Client: The target is a Pirin N-terminal domain-containing protein from Vibrionaceae: MRAKQIVRVIQSHASKDGDGVNIQRVHGFNDSTFSPFLMIDELKSDNPDDYVGGFPPHPHRGIETLTYMLEGHFEHRDHMGNVGQLKSGGAQWMSAGKGVIHSEMPIMTDGGLHGFQIWINLPAKKKRLPAKYHDFQSPEINEYGSEQNVLRMISGTLKENGEWREGPLQDTGVETVVADWRAMAGELRTLTIPAHYQTNLYIYNGERLCCLNRWN

My starting binder is a nanobody: QVQLVESGGGLVQAGGSLRLSCAASGATGSLEAVTWFRQAPGKEREFVAAVIFPIDDTTYLPSVKGRFTISRDNAKNTVYLQMSSLKPEDTAVYYCGGAVEDPSNPDLYYKYWGQGTQVTVSS

Modelled complex:
């Protein structure tokens, strides 16, 4: 068993998406070290003007999206008739497959916005399957550890100290693990990751915390 | 470049029918989907129906499913929206949007839009 090593550090860049929504984007398109992940967007603002436009009806095909919200409230609507809420601590997953049209619109809240949208590619044989949607409210997302060192499992399964850690999302088109790790300075975790998984870390908070968002 | 032109709107009594047309011209081979939207005064634009190429998979807003039919005539580069059993709440400007493959990722986006055609359903 060998420790994984950091081989590259990538800076996010400011951009806009939807109807003028401010984001920080890491683009992995055409980069095999990110496969099956294509992109991660961080949405972060205390100013509603940065996100009030939301994401009006738009199409997806041949990908999946996983959206994870630390703070805020968006409403999903799609052509299949789903109406779903993405609230603080929750997640939503959508497999576009053969095609989906949906919107993600902000719901007025007192707080700011802090969340992530991840695009996950589908293999060619799955790009034409029927579209699917699921959301998960905060209590459905399993937490492991303490308030000072918590791992939130959003998608997939991994092993820690002989114990399995599982997220509510297990039906992604390709096998993925996505987790949110929040810890006080000096806290440690050791996670066992299969050697063939590519591992990426996104650091979203502070000089004192190492946040571990894993996807492969 | 693709141009989209909607036609076939008009005034119709509740329970009536209309057929909208979205005629595409130009580099139409780049289109991966055509979608009808509608927008009533003071409301946000709403998805109505889509056809996704090349196998012409169709999808519908639930409230119009069974009343509206989207279809494509590839020889005429035209997508139709056949509307039946029309209701006053179907009153809106109807737009077609043309989706193409994004040059930087394996996804779609609406690059082309028509000018819209008014549909008015009287009670």
């Amino acid at each position: 068993m060998r420790a994984k090593q950091i081989v590259r550090v990538i800076q996010s860049h400011a951009s806009k998406d939807g109807d003028g929504v401010n984001i920080q984007r890491v683009h992995g398109f055409n980069d095999s070290t990110f496969s099956p992940f294509l992109m991660i967007d961080e949405l972060k603002s205390d100013n509603p003007d940065d996100y009030v436009g939301g994401f009006p009806p738009h199409p997806h095909r041949g990908i999946e999206t996983l959206t994870y919200m630390l703070e805020g409230h968006f409403e999903h609507r799609d052509h299949m008739g789903n109406v779903g809420q993405l609230k603080s601590g929750g997640a939503q997953w959508m497999s576009a497959g053969k095609g989906v049209i949906h919107s993600e619109m902000p719901i007025m809240t007192d707080g700011g916005l802090h969340g992530f949208q991840i695009w996950i590619n589908l293999p060619a044989k799955k790009k034409r399957l029927p579209a699917k949607y699921h959301d998960f409210q905060s209590p459905e997302i399993n937490e492991y550890g303490s308030e000072q060192n918590v791992l939130r499992m959003i998608s997939g399964t991994l092993k820690e100290n002989g114990e399995w850690r599982e997220g509510p999302l297990q039906d992604t088109g390709v096998e993925t693990v996505v987790a949110d790790w929040r810890a006080m300075a000096g806290e440690l975790r050791t996670l066992t990751i299969p050697a063939h998984y590519q591992t990426n870390l996104y650091i979203y908070n502070g000089e004192r915390l190492c946040c571990l968002n894993r996807w492969n | 470049q693709v141009q989209l032109v909607e036609s076939g709107g008009g005034l119709v009594q509740a329970g009536g029918s209309l057929r909208l047309s979205c005629a595409a011209s130009g580099a139409t081979g780049s289109l991966e989907a055509v979608t009808w939207f509608r927008q009533a005064p003071g409301k946000e634009r709403e998805f109505v129906a889509a056809v996704i190429f090349p196998i012409d998979d169709t999808t519908y807003l639930p409230s119009v499913k069974g009343r509206f039919t989207i279809s494509r005539d590839n020889a005429k580069n035209t997508v139709y929206l056949q509307m039946s059993s029309l209701k006053p709440e179907d009153t809106a400007v109807y737009y077609c949007g043309g989706a193409v493959e994004d040059p930087s990722n394996p996804d779609l986006y609406y690059k082309y839009w028509g000018q819209g055609t008014q549909v008015t359903v009287s009670s």

Where do they meet?

Consultant: Every structure and binding outcome here is a computational prediction, and none comes from an assay. Numbering is sequential along each chain, with no antibody scheme. The binder's CDR3 lies against target Phe29, Leu38, Ile63, Trp119 and the stretch from His58 to Arg61. CDR2 and framework Phe47 cover a patch that includes target His79, Lys98, Gly99 and Ile101, while Glu32 in CDR1 forms a salt bridge with target Arg61. I compare each mutant with its parent, the best design so far.

Client: Consider Ala33 to Val in CDR1. Does it raise, lower or preserve binding?

Consultant: It raises predicted binding, so Val33 joins the parent. Alanine has no lasting contact, whereas valine just reaches target Pro59 and Ile101. The extra methyl groups probably fill a little space beside these nonpolar residues.

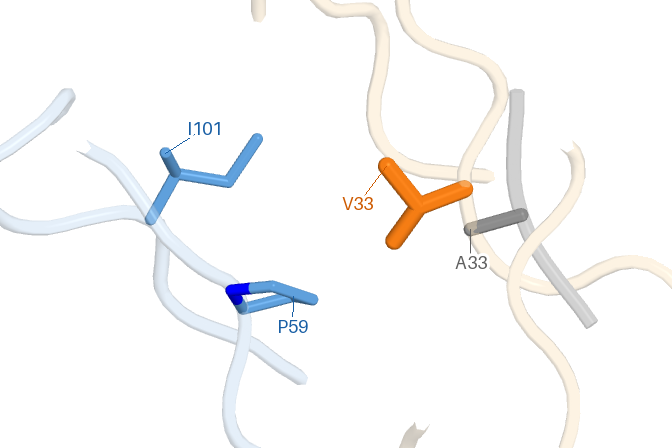
Ala33 to Val, with the old side chain gray, the new one orange, and target Pro59 and Ile101 blue. Throughout, dashed lines are the polar contacts of just the one model drawn; the discussion ignores those that don't recur across predictions.

Client: Assess whether Asn105 to Arg in CDR3 damages binding.

Consultant: It doesn't; modelled binding improves, and Arg105 is kept. In the parent, asparagine only grazes target Trp119. Arginine lies against both Phe29 and Trp119, and binder Pro106 gains contact with target Ile63. Laying a long side chain along those aromatic rings seems to outweigh the nearby positive charge of target Arg25.

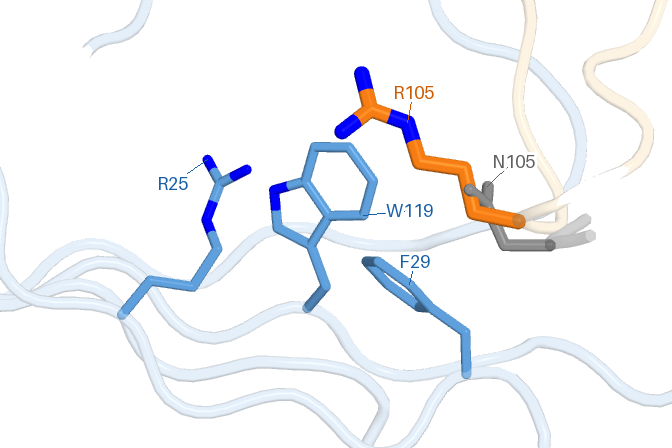
Asn105 to Arg, with target Arg25, Phe29 and Trp119.

Client: Relative to the parent, would Ala99 to Leu in CDR3 be expected to raise or lower binding?

Consultant: Lower it, and sharply in the prediction, so Ala99 stays. Alanine brushes target Pro59. Leucine skims Pro57, His58, Pro59 and Ile101, with the nanobody sitting differently. I infer that the parent's arrangement lacks room for it.

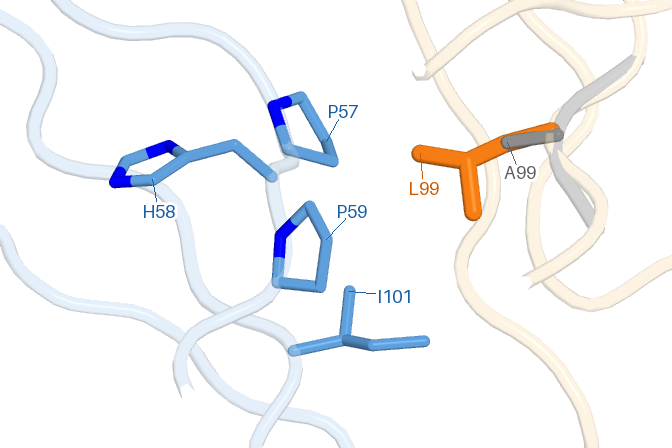
Ala99 to Leu, with the parent overlaid on the new pose beside target Pro57, His58, Pro59 and Ile101.

Client: Comment on whether Asp107 to Leu in CDR3 favours or disfavours binding.

Consultant: It strongly disfavours predicted binding and is dropped. Aspartate hydrogen-bonds to target His60 and the Arg61 backbone, while nestling against His60, Ile63 and Trp119. The mutant cannot be placed reliably on the target. Leucine has a similar shape but no side-chain oxygens, so the lost hydrogen bonds are a likely cause.

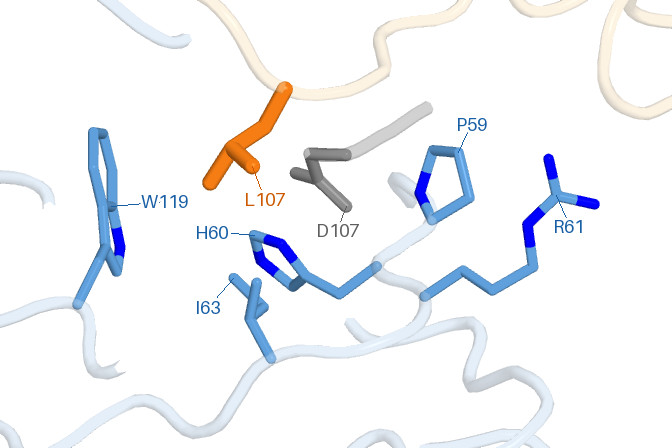
Asp107 to Leu, with target Pro59, His60, Arg61, Ile63 and Trp119.

Client: Consider Tyr110 to Arg in CDR3. Is binding raised, lowered or preserved?

Consultant: Greatly lowered, the prediction says, so Tyr110 remains. Tyrosine rests on target Pro59, while the arginine mutant has no dependable modelled arrangement. Aromatic rings pair well with proline, and a flexible, charged chain is probably a poor substitute.

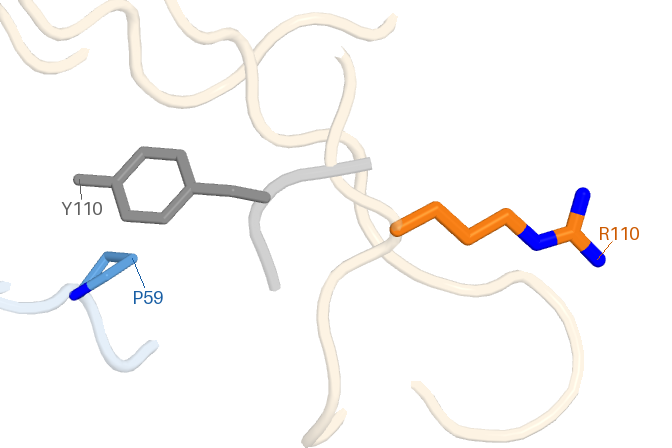
Tyr110 to Arg, with the mutant overlaid on the parent's pose beside target Pro59.

Client: Assess whether Ile52 to Val in CDR2 damages binding.

Consultant: It does; computed binding suffers, and the parent stands. Isoleucine sits against target His79, Gly99, Val100 and Ile101, but valine, one carbon smaller, apparently falls short of them. Other contacts rearrange: binder Ile55, Thr59 and Pro106 leave target Lys98, Ile101 and Ile63, respectively. The gains, including a salt bridge from binder Asp57 to target Lys98, evidently don't compensate.

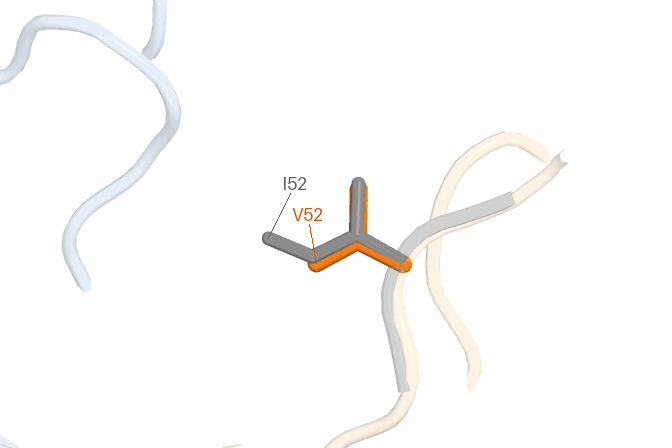
Ile52 to Val, with the parent overlaid on the new pose and no target residue near enough to draw.

Client: Against the parent, would you expect Arg105 to Trp to raise or lower binding?

Consultant: Lower it, according to the prediction, so Arg105 stays. Tryptophan keeps target Phe29 and Trp119, adds Leu38 and Met39, and removes the like charge near Arg25. Binder Ile55 does lose target Lys98, but the contacts don't readily explain this result.

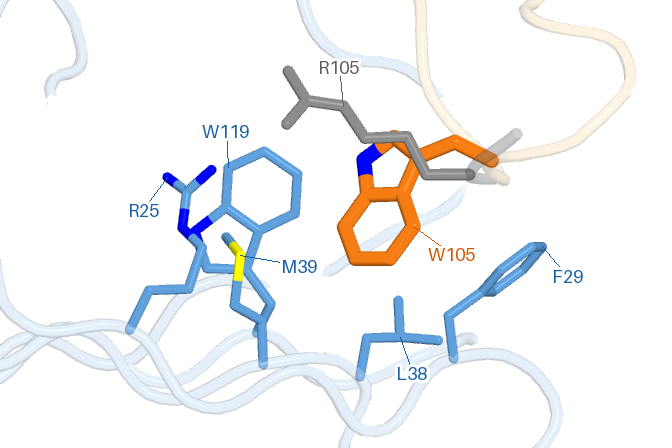
Arg105 to Trp, with target Arg25, Phe29, Leu38, Met39 and Trp119.

Client: Does Leu108 to Phe in CDR3 favour or disfavour binding?

Consultant: It heavily disfavours modelled binding and is set aside. Both side chains lie against target Pro59, His60 and Arg61, and binder Arg105 even gains a salt bridge to target Asp17. The contacts leave the drop unexplained, though the larger, rigid ring may fit awkwardly.

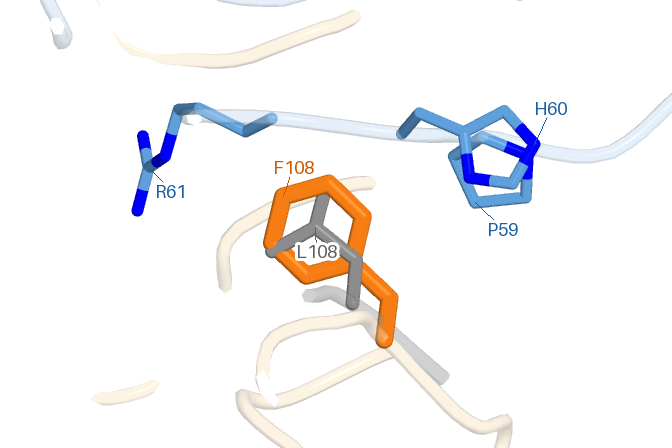
Leu108 to Phe, with target Pro59, His60 and Arg61.

Client: Consider Asp107 to Tyr. Does it raise, lower or preserve binding?

Consultant: It lowers predicted binding severely, and Asp107 is retained. As with leucine, no trustworthy placement emerges. Tyrosine can form hydrogen bonds, but its hydroxyl sits beyond a bulky ring, probably too far out to replace aspartate's bonds to target His60 and the Arg61 backbone.

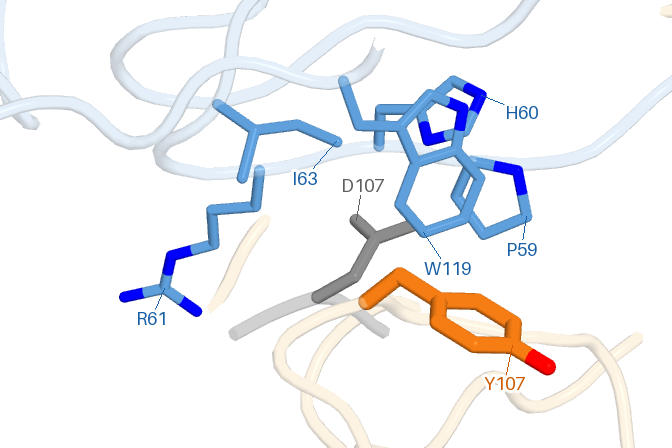
Asp107 to Tyr, with target Pro59, His60, Arg61, Ile63 and Trp119.

Client: Assess whether Tyr110 to His damages binding.

Consultant: It does; predicted binding suffers badly, so tyrosine stays. Histidine still rests on target Pro59, although binder Ile55 loses target Lys98. That hardly accounts for so large a drop. Together with the arginine mutant, it suggests that this position prefers tyrosine's larger, less polar ring.

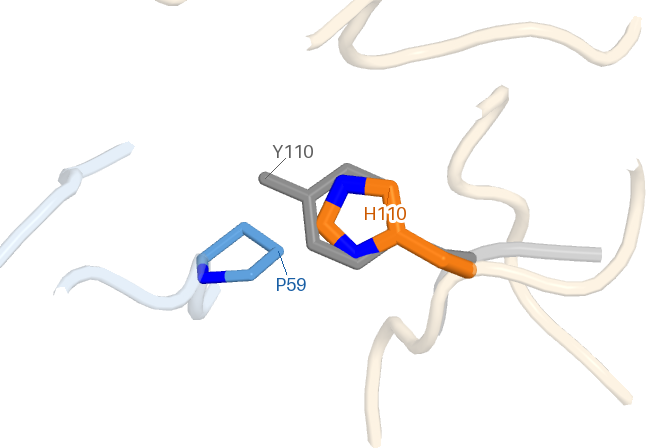
Tyr110 to His, with target Pro59.

Client: Relative to the parent, should Pro106 to Ile in CDR3 raise or lower binding?

Consultant: It is expected to lower it, and Pro106 remains. Proline fits against target Leu38 and Ile63. Isoleucine makes only glancing contact with those and with Arg61, Asn121 and Lys127, and binder Ile55 again loses target Lys98. Proline restricts the backbone, so it may hold the loop in a shape that fits.

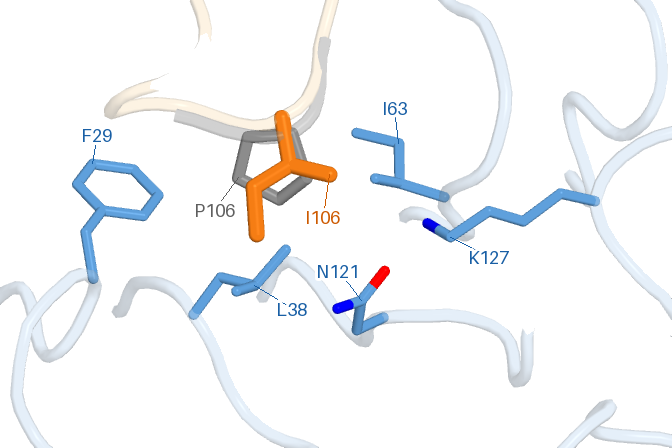
Pro106 to Ile, with target Phe29, Leu38, Ile63, Asn121 and Lys127.

Client: Comment on whether Ile52 to Trp favours or disfavours binding.

Consultant: It favours predicted binding, and this mutant becomes the parent. Tryptophan keeps target Gly99, Val100 and Ile101, gives up His79, and reaches Pro59 and Arg61. The nanobody shifts: its Phe47 moves from target Pro57 to His79, its Tyr110 meets target His58, and its Arg105 forms a salt bridge with target Asp17. Binder Ile55 and Thr59 lose target Lys98 and Ile101. The broad indole plausibly helps by spanning two stretches of the site, though the shift may contribute too.

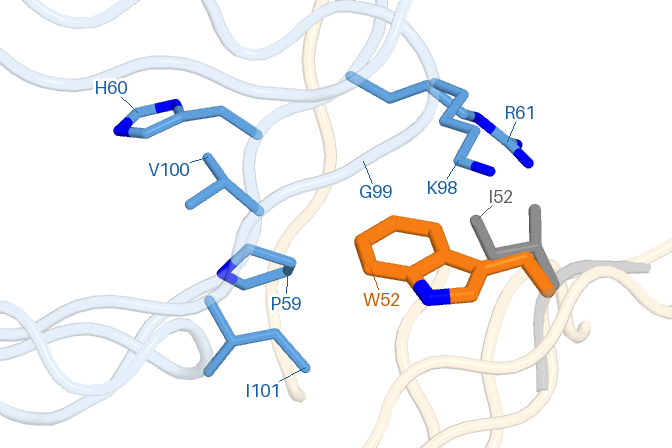
Ile52 to Trp, with the parent overlaid on the new pose beside target Pro59 through Arg61 and Lys98 through Ile101.

Client: Consider Trp52 to Tyr. Does binding rise, fall or hold?

Consultant: It falls steeply in the prediction, so Trp52 stays. Tyrosine touches target Gly99 and hydrogen-bonds to the Val100 backbone, but loses Pro59, Arg61 and Ile101. The hydrogen bond apparently cannot repay the lost packing.

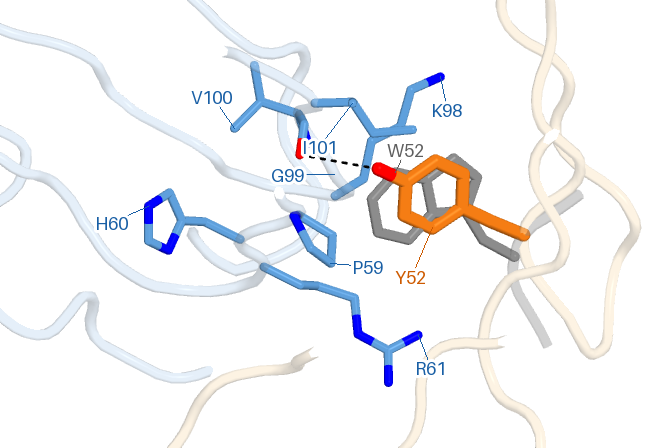
Trp52 to Tyr, with target Pro59 through Arg61 and Lys98 through Ile101.

Client: Assess whether Leu108 to Glu damages binding.

Consultant: It does; computed binding suffers greatly, and leucine is kept. Leucine lies against target Pro59 and Arg61, while glutamate merely brushes Pro59 and forms no salt bridge with Arg61. Despite some new packing elsewhere, binder Phe53 loses its backbone hydrogen bond to target Arg61, and binder Arg105 parts from target Asp17. This spot seems to need nonpolar packing, even beside a positive charge.

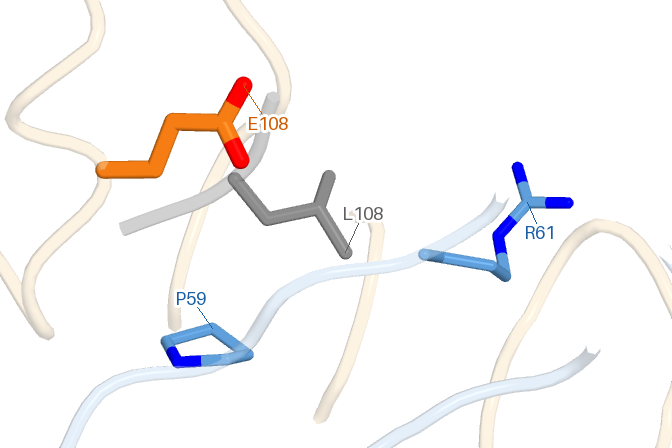
Leu108 to Glu, with target Pro59 and Arg61.

Client: Relative to the parent, would Asp57 to Leu in CDR2 be expected to raise or lower binding?

Consultant: Neither; predicted binding is about unchanged, and the parent keeps Asp57. A salt bridge with target Arg128 gives way to packing against target Lys98. The two may be of similar worth, or neither may matter much.

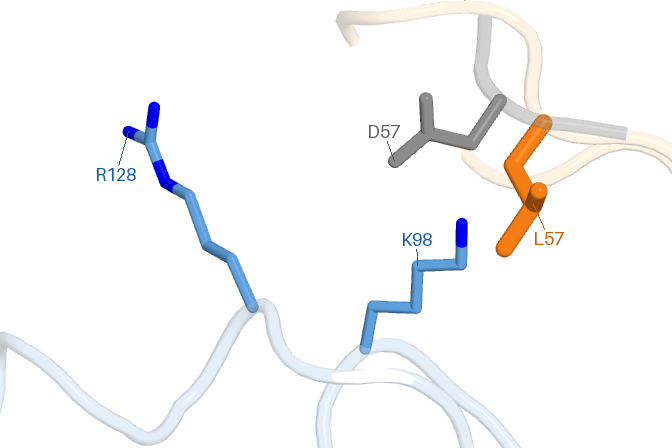
Asp57 to Leu, with target Lys98 and Arg128.

Client: Which design comes out best overall?

Consultant: The one combining Ala33 to Val, Ile52 to Trp and Asn105 to Arg. Its predicted binding is far better than the starting nanobody's, and its interface is modelled with confidence. Its sequence is: QVQLVESGGGLVQAGGSLRLSCAASGATGSLEVVTWFRQAPGKEREFVAAVWFPIDDTTYLPSVKGRFTISRDNAKNTVYLQMSSLKPEDTAVYYCGGAVEDPSRPDLYYKYWGQGTQVTVSS

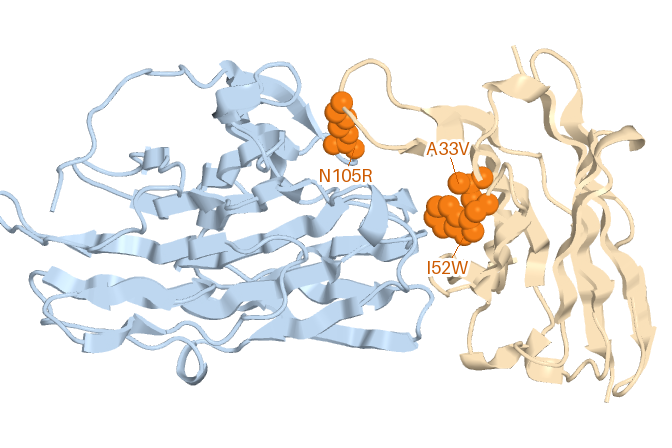
The final complex, with the target pale blue, the binder pale orange, and side chains that differ from the start as orange spheres.

Client: So what does this target want from a binder?

Consultant: The predictions favour a close fit around target His58 through Arg61. In the binder's CDR3, that means a short hydrogen-bond acceptor at Asp107, an aliphatic side chain at Leu108 and an aromatic ring at Tyr110, supported by rigid Pro106 and small Ala99. Binder position 52 does best with tryptophan, broad enough to reach from target Pro59 and Arg61 across to Gly99 through Ile101. Binder position 105 prefers arginine, which lies against target Phe29 and Trp119 and can pair with Asp17. Binder Val33 adds modest nonpolar bulk, while position 57 accepts either aspartate or leucine.

They argue against bulk at binder position 99, hydrophobic or aromatic replacements at 107, phenylalanine or glutamate at 108, arginine or histidine at 110, and valine or tyrosine at 52. Touching more of the target is not enough, as tryptophan at 105 and isoleucine at 106 show.